Mutating a minibinder against a Eubacteriales condensation domain-containing protein

The target is a condensation domain-containing protein from Eubacteriales, possibly just one domain of it.

Target sequence: MLKLWGKLIKHHKIIRDAVLDTALTDDSARTVRAALNDFALALDIARPIWLPKNEADLTRFIVTRFYPDQFMESVDFDWLEIEIIGDDRKKN

Starting binder: PSPEARREIARLAGLLDNPEDAEDAVAFFLDWARRRPPSDPTFMRDLRRDMERHIRIVRRARAQ

Co-folded model of the target and the binder:
């Protein structure tokens, strides 16, 4: 299981957030990508477009950000941030 | 969404060369379709427009 923390940031503050536990599939980036619809529902936002930079940032930094140009509708936040805060692969 | 919408989503997502990008586009536009109002008279036009924009964004990002 991965524990994911999704945050909407506006003016450098978290204005809304959600924590989801999700089953690890192949790797953490694919797992986060598969969770995007669940975050869109939990945060009451449109789903962002997944871009190669999101995978790269997540692999390198365990966190990835989605900016307003990744949403097909206008948004009232500065970015969505998804961070891996728990990884059960280190437990048997 | 309608069978027509599902077919069009699959067709347009298939224009992306990377299979993972196509899979993500399908997931994206199934959620997009669920969020549309009932009896939306421009549904198919808007779907095609937004999918073509999505494809351009993904292709540009891959080309870098």

All structures and binding changes here are computed, and none is confirmed by measurement.

Modeling suggests that, upon mutating the binder's phenylalanine 28 to isoleucine, arginine 53 to aspartate and alanine 61 to leucine, it loses affinity. In the starting binder, Phe28 on helix 2 rests against the target's Arg47, Pro48, Ile49 and Met72, while on helix 3 Arg53 meets target Met72 and Ala61 meets target Pro52. The mutant has no reliable docked structure, so the cause is unclear. The starting binder remains the working design.

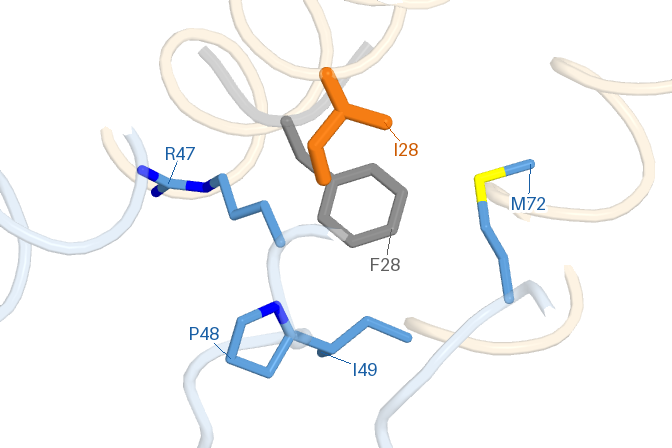
Phenylalanine 28 to isoleucine near target Arg47, Pro48, Ile49 and Met72, with the old side chain gray, the new one orange and target residues blue. Each close-up shows one of several predicted models, with close polar atoms joined by dashes; the text goes by what most predictions agree on, which may be fewer bonds.

Against the working design, glutamate 23 to tyrosine with aspartate 50 to glutamate likely loses on binding by a wide margin. Glu23 only grazes the target's Arg33, and Asp50 lies against its Met72. Both replacements are bulkier and may fit poorly, but the mutant's placement is too uncertain to tell.

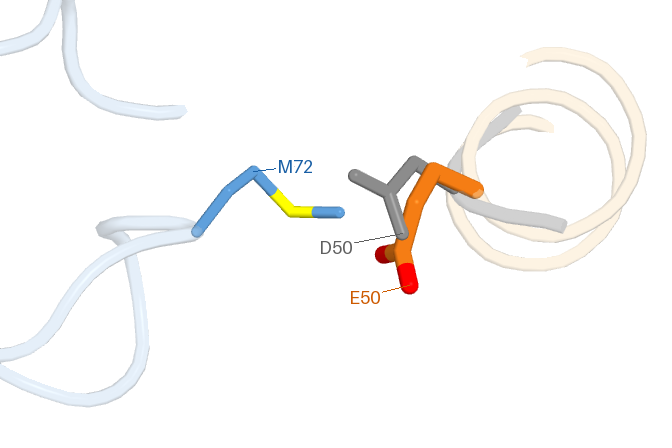
Aspartate 50 to glutamate beside target Met72.

Phenylalanine 28 to methionine, proline 41 to serine and glutamine 64 to arginine are worth a look, because together they are predicted to impair binding severely. Only Phe28 has steady target contacts, and its ring becomes a flexible chain. The other two sit in loops, where losing a proline could loosen the binder. No convincing complex emerges.

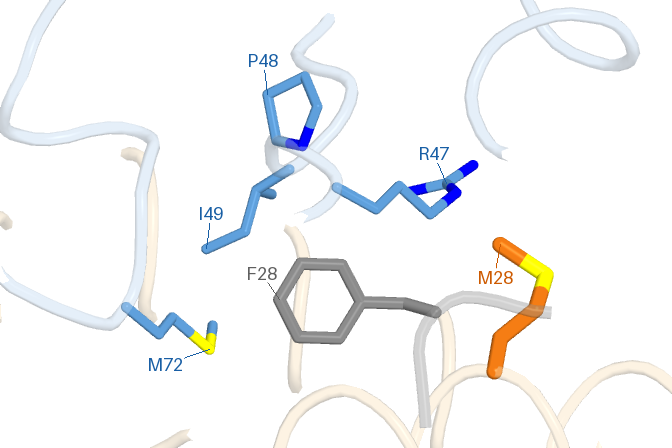
Phenylalanine 28 to methionine near target Arg47, Pro48, Ile49 and Met72.

Modeling suggests that, upon mutating aspartate 24 to serine and arginine 53 to lysine, the binder loses much of its affinity. Asp24, on helix 2, lies against the target's Arg33 and forms a salt bridge with its Arg47. Neutral serine cannot replace that charge pairing, a plausible cause, although lysine also alters the side chain facing target Met72. The docking becomes unreliable.

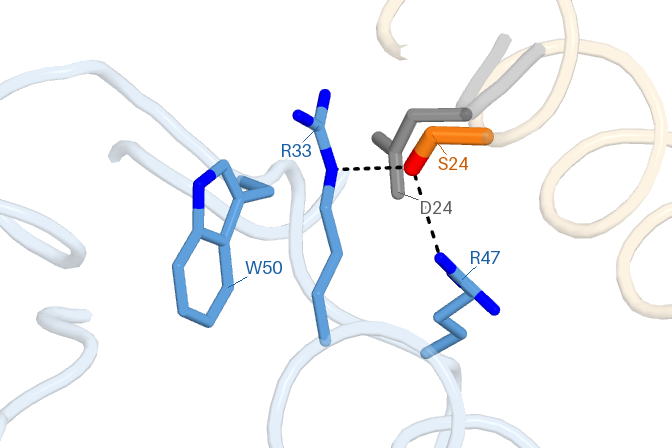
Aspartate 24 to serine near target Arg33, Arg47 and Trp50.

Against the working design, phenylalanine 28 to leucine with arginine 53 to phenylalanine likely loses heavily on binding. Both original residues touch the target's Met72. Hydrophobic replacements look reasonable beside a methionine, yet the mutant finds no clear position on the target, so greasiness alone seems insufficient.

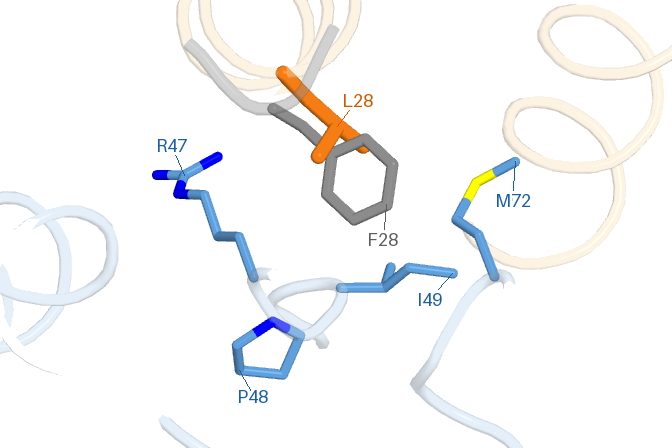
Phenylalanine 28 to leucine near target Arg47, Pro48, Ile49 and Met72.

Glutamate 20 to tyrosine, glutamate 23 to tyrosine and arginine 62 to glutamate deserve a look, because the combination is expected to impair binding. Glu20 forms salt bridges with the target's Arg30 and Arg33, Glu23 is nearby, and Arg62 touches target Pro52. The tyrosines strip negative charge from a surface facing arginines, which may be the problem, but the new contacts cannot be trusted.

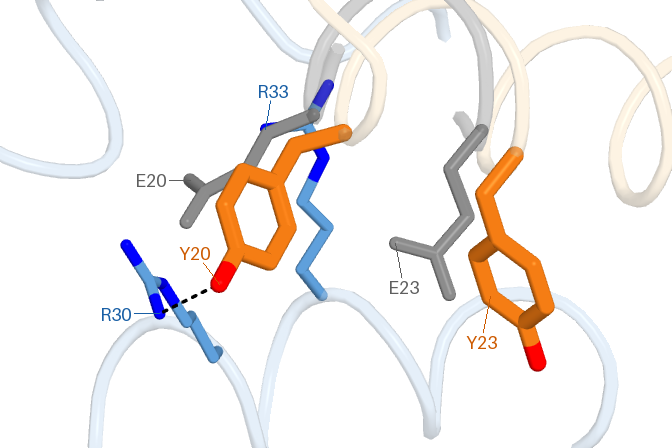
Glutamates 20 and 23 to tyrosine near target Arg30 and Arg33.

Modeling suggests that, upon mutating phenylalanine 28 to tyrosine and alanine 61 to valine, the binder loses affinity sharply. One mutation adds a hydroxyl by the target's Arg47 to Ile49 stretch, and the other adds branching by its Pro52. Crowding is possible at either site, though there is no dependable complex to inspect.

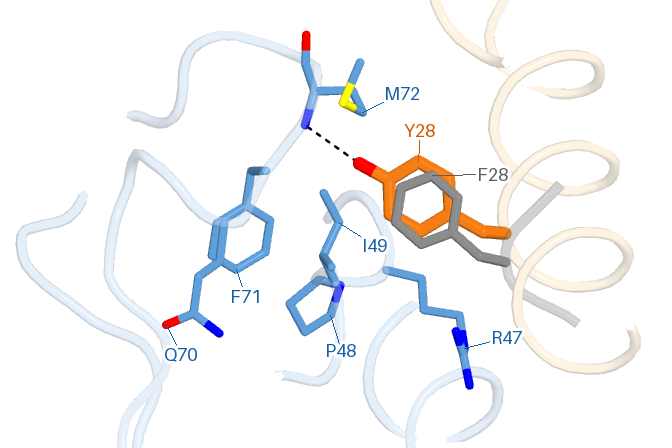
Phenylalanine 28 to tyrosine near target Arg47, Pro48, Ile49, Gln70, Phe71 and Met72.

Against the working design, asparagine 18 to glutamate with proline 37 to aspartate likely wins on binding. Neither loop position holds a steady target contact before or after. Elsewhere, binder Glu23 gains a salt bridge with target Arg30 and binder Arg34 settles against target Leu41, while binder Ala61 eases off target Pro52. Extra negative charge may suit this arginine-rich site, or the loops may reposition the helices. This mutant becomes the working design.

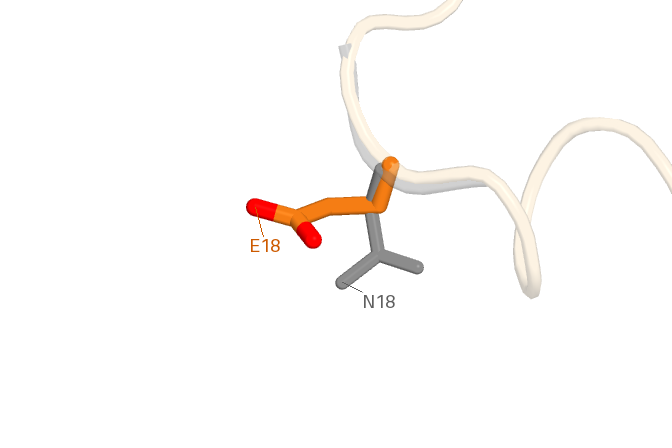
Asparagine 18 to glutamate, with no target residue close enough to be drawn.

Alanine 27 to arginine with alanine 61 to leucine merits a look, because it is predicted to impair binding greatly. Ala27 hydrogen-bonds through its backbone to the target's Asn37, and Ala61 now just brushes target Leu51 and Pro52. An arginine at such close range could add both crowding and repulsion from the target's arginines. The mutant cannot be placed with confidence, and the working design stands.

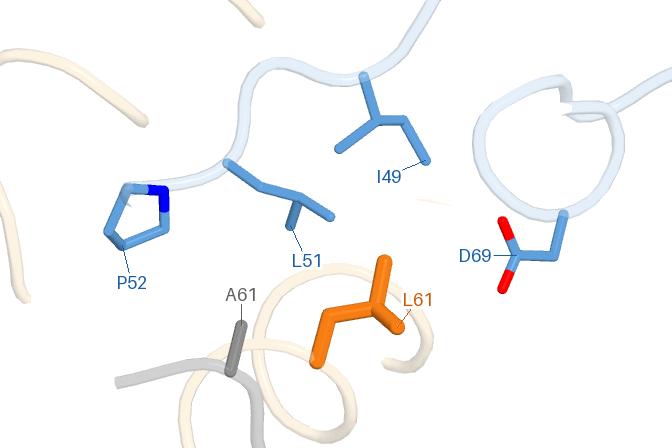
Alanine 61 to leucine near target Ile49, Leu51, Pro52 and Asp69.

Modeling suggests that, upon mutating phenylalanine 28 to methionine and aspartate 31 to glutamate, the binder loses affinity. Met28 still reaches the target's Arg47 and Ile49 but misses Pro48 and Met72. Asp31 lies against target Arg47 and hydrogen-bonds to its backbone, whereas Glu31 makes no lasting contact. Binder Asp21 and Asp24 pick up salt bridges with target Arg33, but binder Glu23 loses its bridges and the bond from Ala27 to target Asn37 breaks. The exchange appears unfavorable.

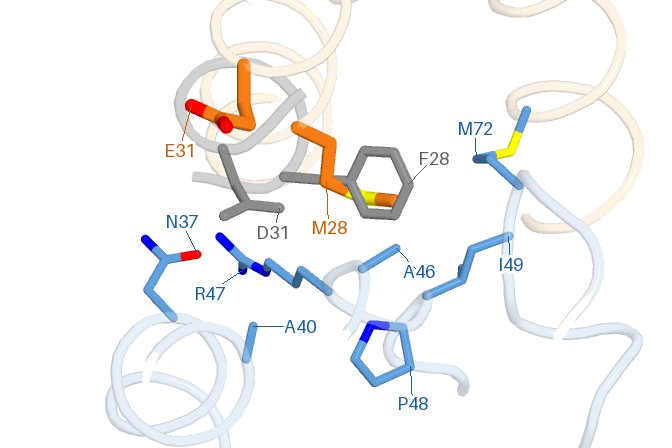
Phenylalanine 28 to methionine and aspartate 31 to glutamate near target Asn37, Arg47, Ile49 and Met72.

Against the working design, glutamate 23 to arginine with isoleucine 57 to leucine likely loses by a lot on binding. Glu23 pairs with the target's Arg30 and Arg33, so reversing its charge probably brings repulsion. Leucine also reshapes the helix 3 contact with target Ile49. With no credible docking, the two effects cannot be separated.

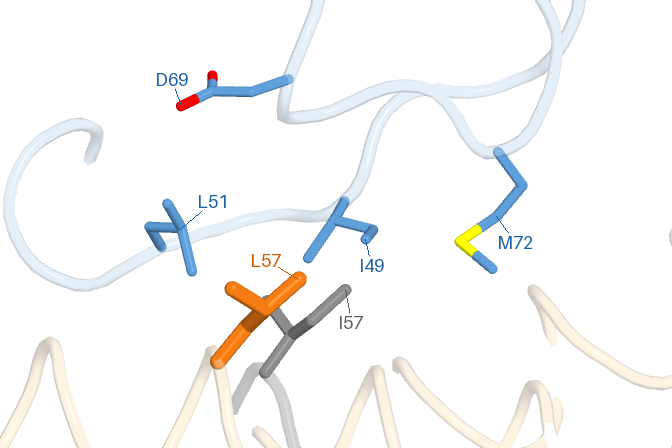
Isoleucine 57 to leucine near target Ile49, Leu51, Asp69 and Met72.

Arginine 36 to leucine with arginine 53 to valine is worth a look, because it is expected to impair binding badly. Arg36 reaches from a loop to form a salt bridge with the target's Glu73, which leucine cannot do. Valine may be too short to cover target Met72 as Arg53 does. The modeled complex is again uncertain.

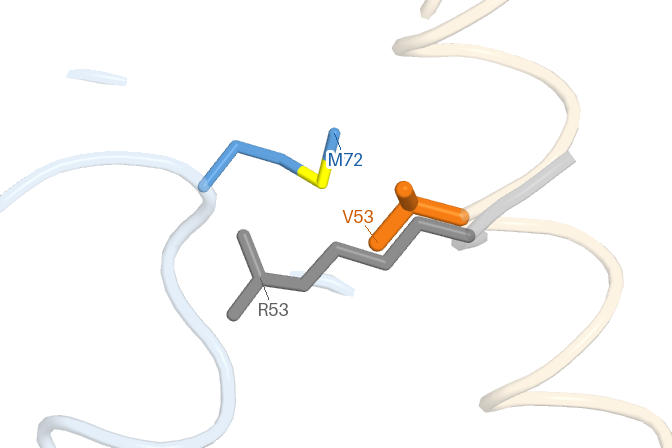
Arginine 53 to valine beside target Met72.

Modeling suggests that, upon mutating alanine 27 to glycine and arginine 34 to lysine, the binder loses a great deal of affinity. Glycine keeps the backbone that bonds to the target's Asn37 but may loosen helix 2, and lysine changes the side chain lying on target Leu41. No stable placement emerges, and the old contacts do not explain so large a drop.

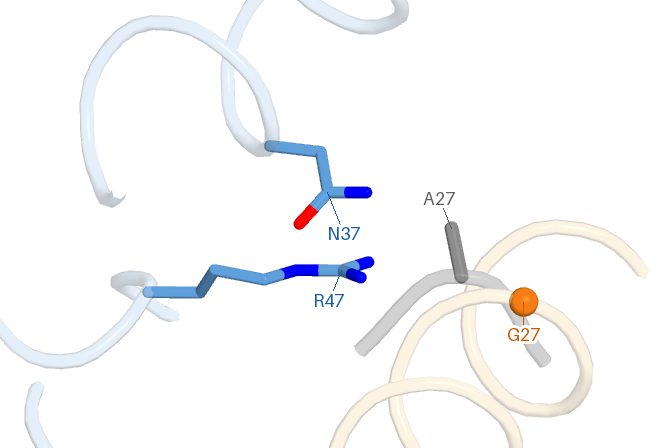
Alanine 27 to glycine near target Asn37 and Arg47.

Against the working design, phenylalanine 28 to tryptophan with arginine 34 to valine likely loses decisively on binding. The larger ring may not fit against the target's Arg47 to Ile49 stretch, while valine has less reach toward target Leu41 and favors helices less. Both ideas are tentative, since the docking is unresolved.

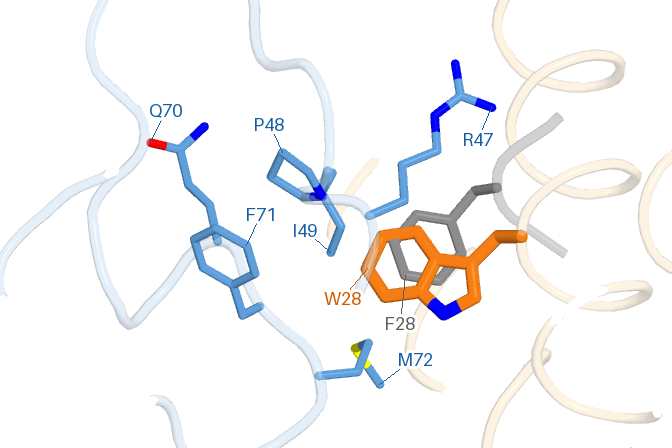
Phenylalanine 28 to tryptophan near target Arg47, Pro48, Ile49, Gln70, Phe71 and Met72.

Phenylalanine 28 to glycine with aspartate 31 to serine deserves a look, because it is predicted to improve binding greatly. The ring's packing and Asp31's hydrogen bond both disappear. Gly28 only skims the target's Asn37 and Arg47, and Ser31 skims Asn37. Binder Asp21 and Asp24 gain salt bridges with target Arg33, and Asp24 settles onto target Arg47, while binder Glu23 and Arg34 let go of their partners.

Smaller side chains may let helix 2 seat better, which would fit the poor showing of mutants with other bulky residues at 28. The Met28 and Glu31 mutant gains the same salt bridges, so those alone cannot explain the result, but this one also keeps the bond to target Asn37. Neither mutation is tested alone, and both enter the working design.

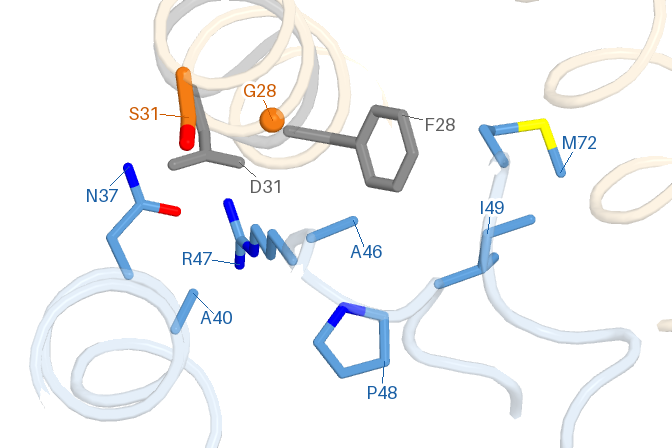
Phenylalanine 28 to glycine and aspartate 31 to serine near target Asn37, Arg47, Ile49 and Met72.

Modeling suggests that, upon mutating glutamate 20 to asparagine, glutamate 23 to aspartate and histidine 54 to arginine, the binder loses affinity. Asn20 still touches the target's Arg33 but gives up Glu20's salt bridges to Arg30 and Arg33 and its backbone hydrogen bond. Position 23 stays out of steady contact, and Arg54 lies on target Ile49 as histidine does. Binder Arg62 gains contact with target Pro52, while binder Asp24 packs less against target Arg47. The missing charge at 20 is the likeliest cause.

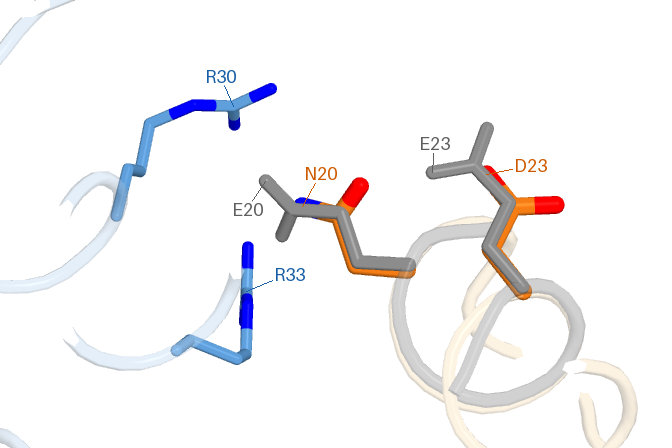
Glutamate 20 to asparagine and glutamate 23 to aspartate near target Arg30 and Arg33.

Against the working design, glutamate 20 to aspartate with aspartate 24 to serine likely loses on binding by a large margin. Asp20 keeps the charge but has less reach toward the target's Arg30 and Arg33. Ser24 cannot form Asp24's salt bridges with target Arg33 and Arg47. As with the earlier Ser24 mutant, no reliable complex forms, which suggests that this acid matters.

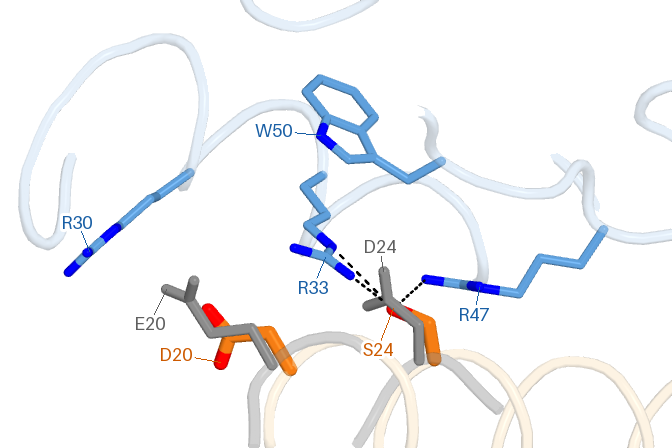
Aspartate 24 to serine and glutamate 20 to aspartate near target Arg30, Arg33, Arg47 and Trp50.

Proline 3 to alanine, valine 26 to leucine and aspartate 40 to serine are worth a look, because together they are expected to improve binding. These positions, in helix 1, helix 2 and a loop, have no steady target contact in either form. However, binder Trp32 now rests on target Met72, and binder Arg53 hydrogen-bonds to the backbone of target Phe71. The effect seems indirect, perhaps through the fold, since leucine favors helices more than valine does. All three mutations are kept.

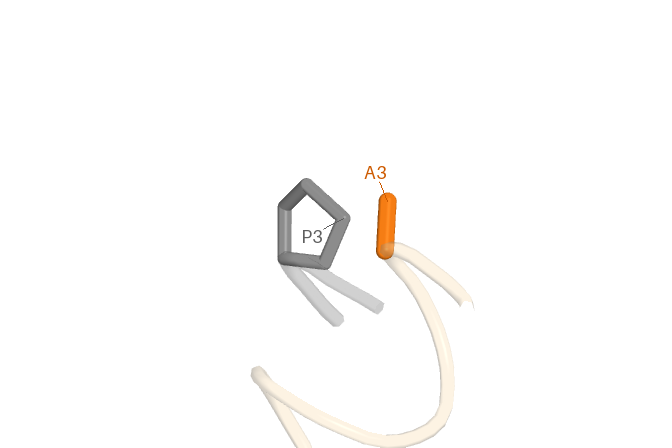
Proline 3 to alanine, with no target residue close enough to be drawn.

This mutant is the best design overall, with a confidently modeled interface and far better predicted binding than the start. It carries Ala3, Glu18, Leu26, Gly28, Ser31, Asp37 and Ser40.

Final binder: PSAEARREIARLAGLLDEPEDAEDALAGFLSWARRRDPSSPTFMRDLRRDMERHIRIVRRARAQ

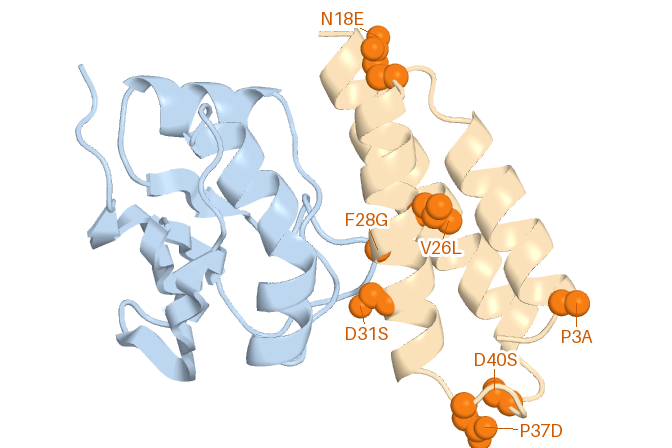
The final complex, with the target pale blue, the binder pale orange and side chains that differ from the start as orange spheres.

The predictions favor an acidic face on helix 2, with binder Glu20, Asp21 and Asp24 meeting the target's Arg30, Arg33 and Arg47. Further along they favor small residues: Ala27, bonded through its backbone to target Asn37, and Gly28 together with Ser31. Binder Arg35 and Arg36 supply positive charge for target Glu73. Around target Met72 sit the binder's aromatic Phe29 and Trp32, along with Asp50 and the long Arg53. On helix 3, His54, Ile57 and Ala61 cover the target's hydrophobic Ile49 and Leu51.

The predictions argue against removing the acids at binder positions 20 and 24, placing arginine at 23 or 27, adding bulk at 28 or 61, and replacing Arg53, though all of this evidence comes from combined mutations. Like charges remain close between binder Asp50 and target Glu73, and between binder Arg62 and target Arg33, and relieving them in this design is untested. Positions away from the interface also deserve attention, since two of the predicted gains come from residues with no steady target contact.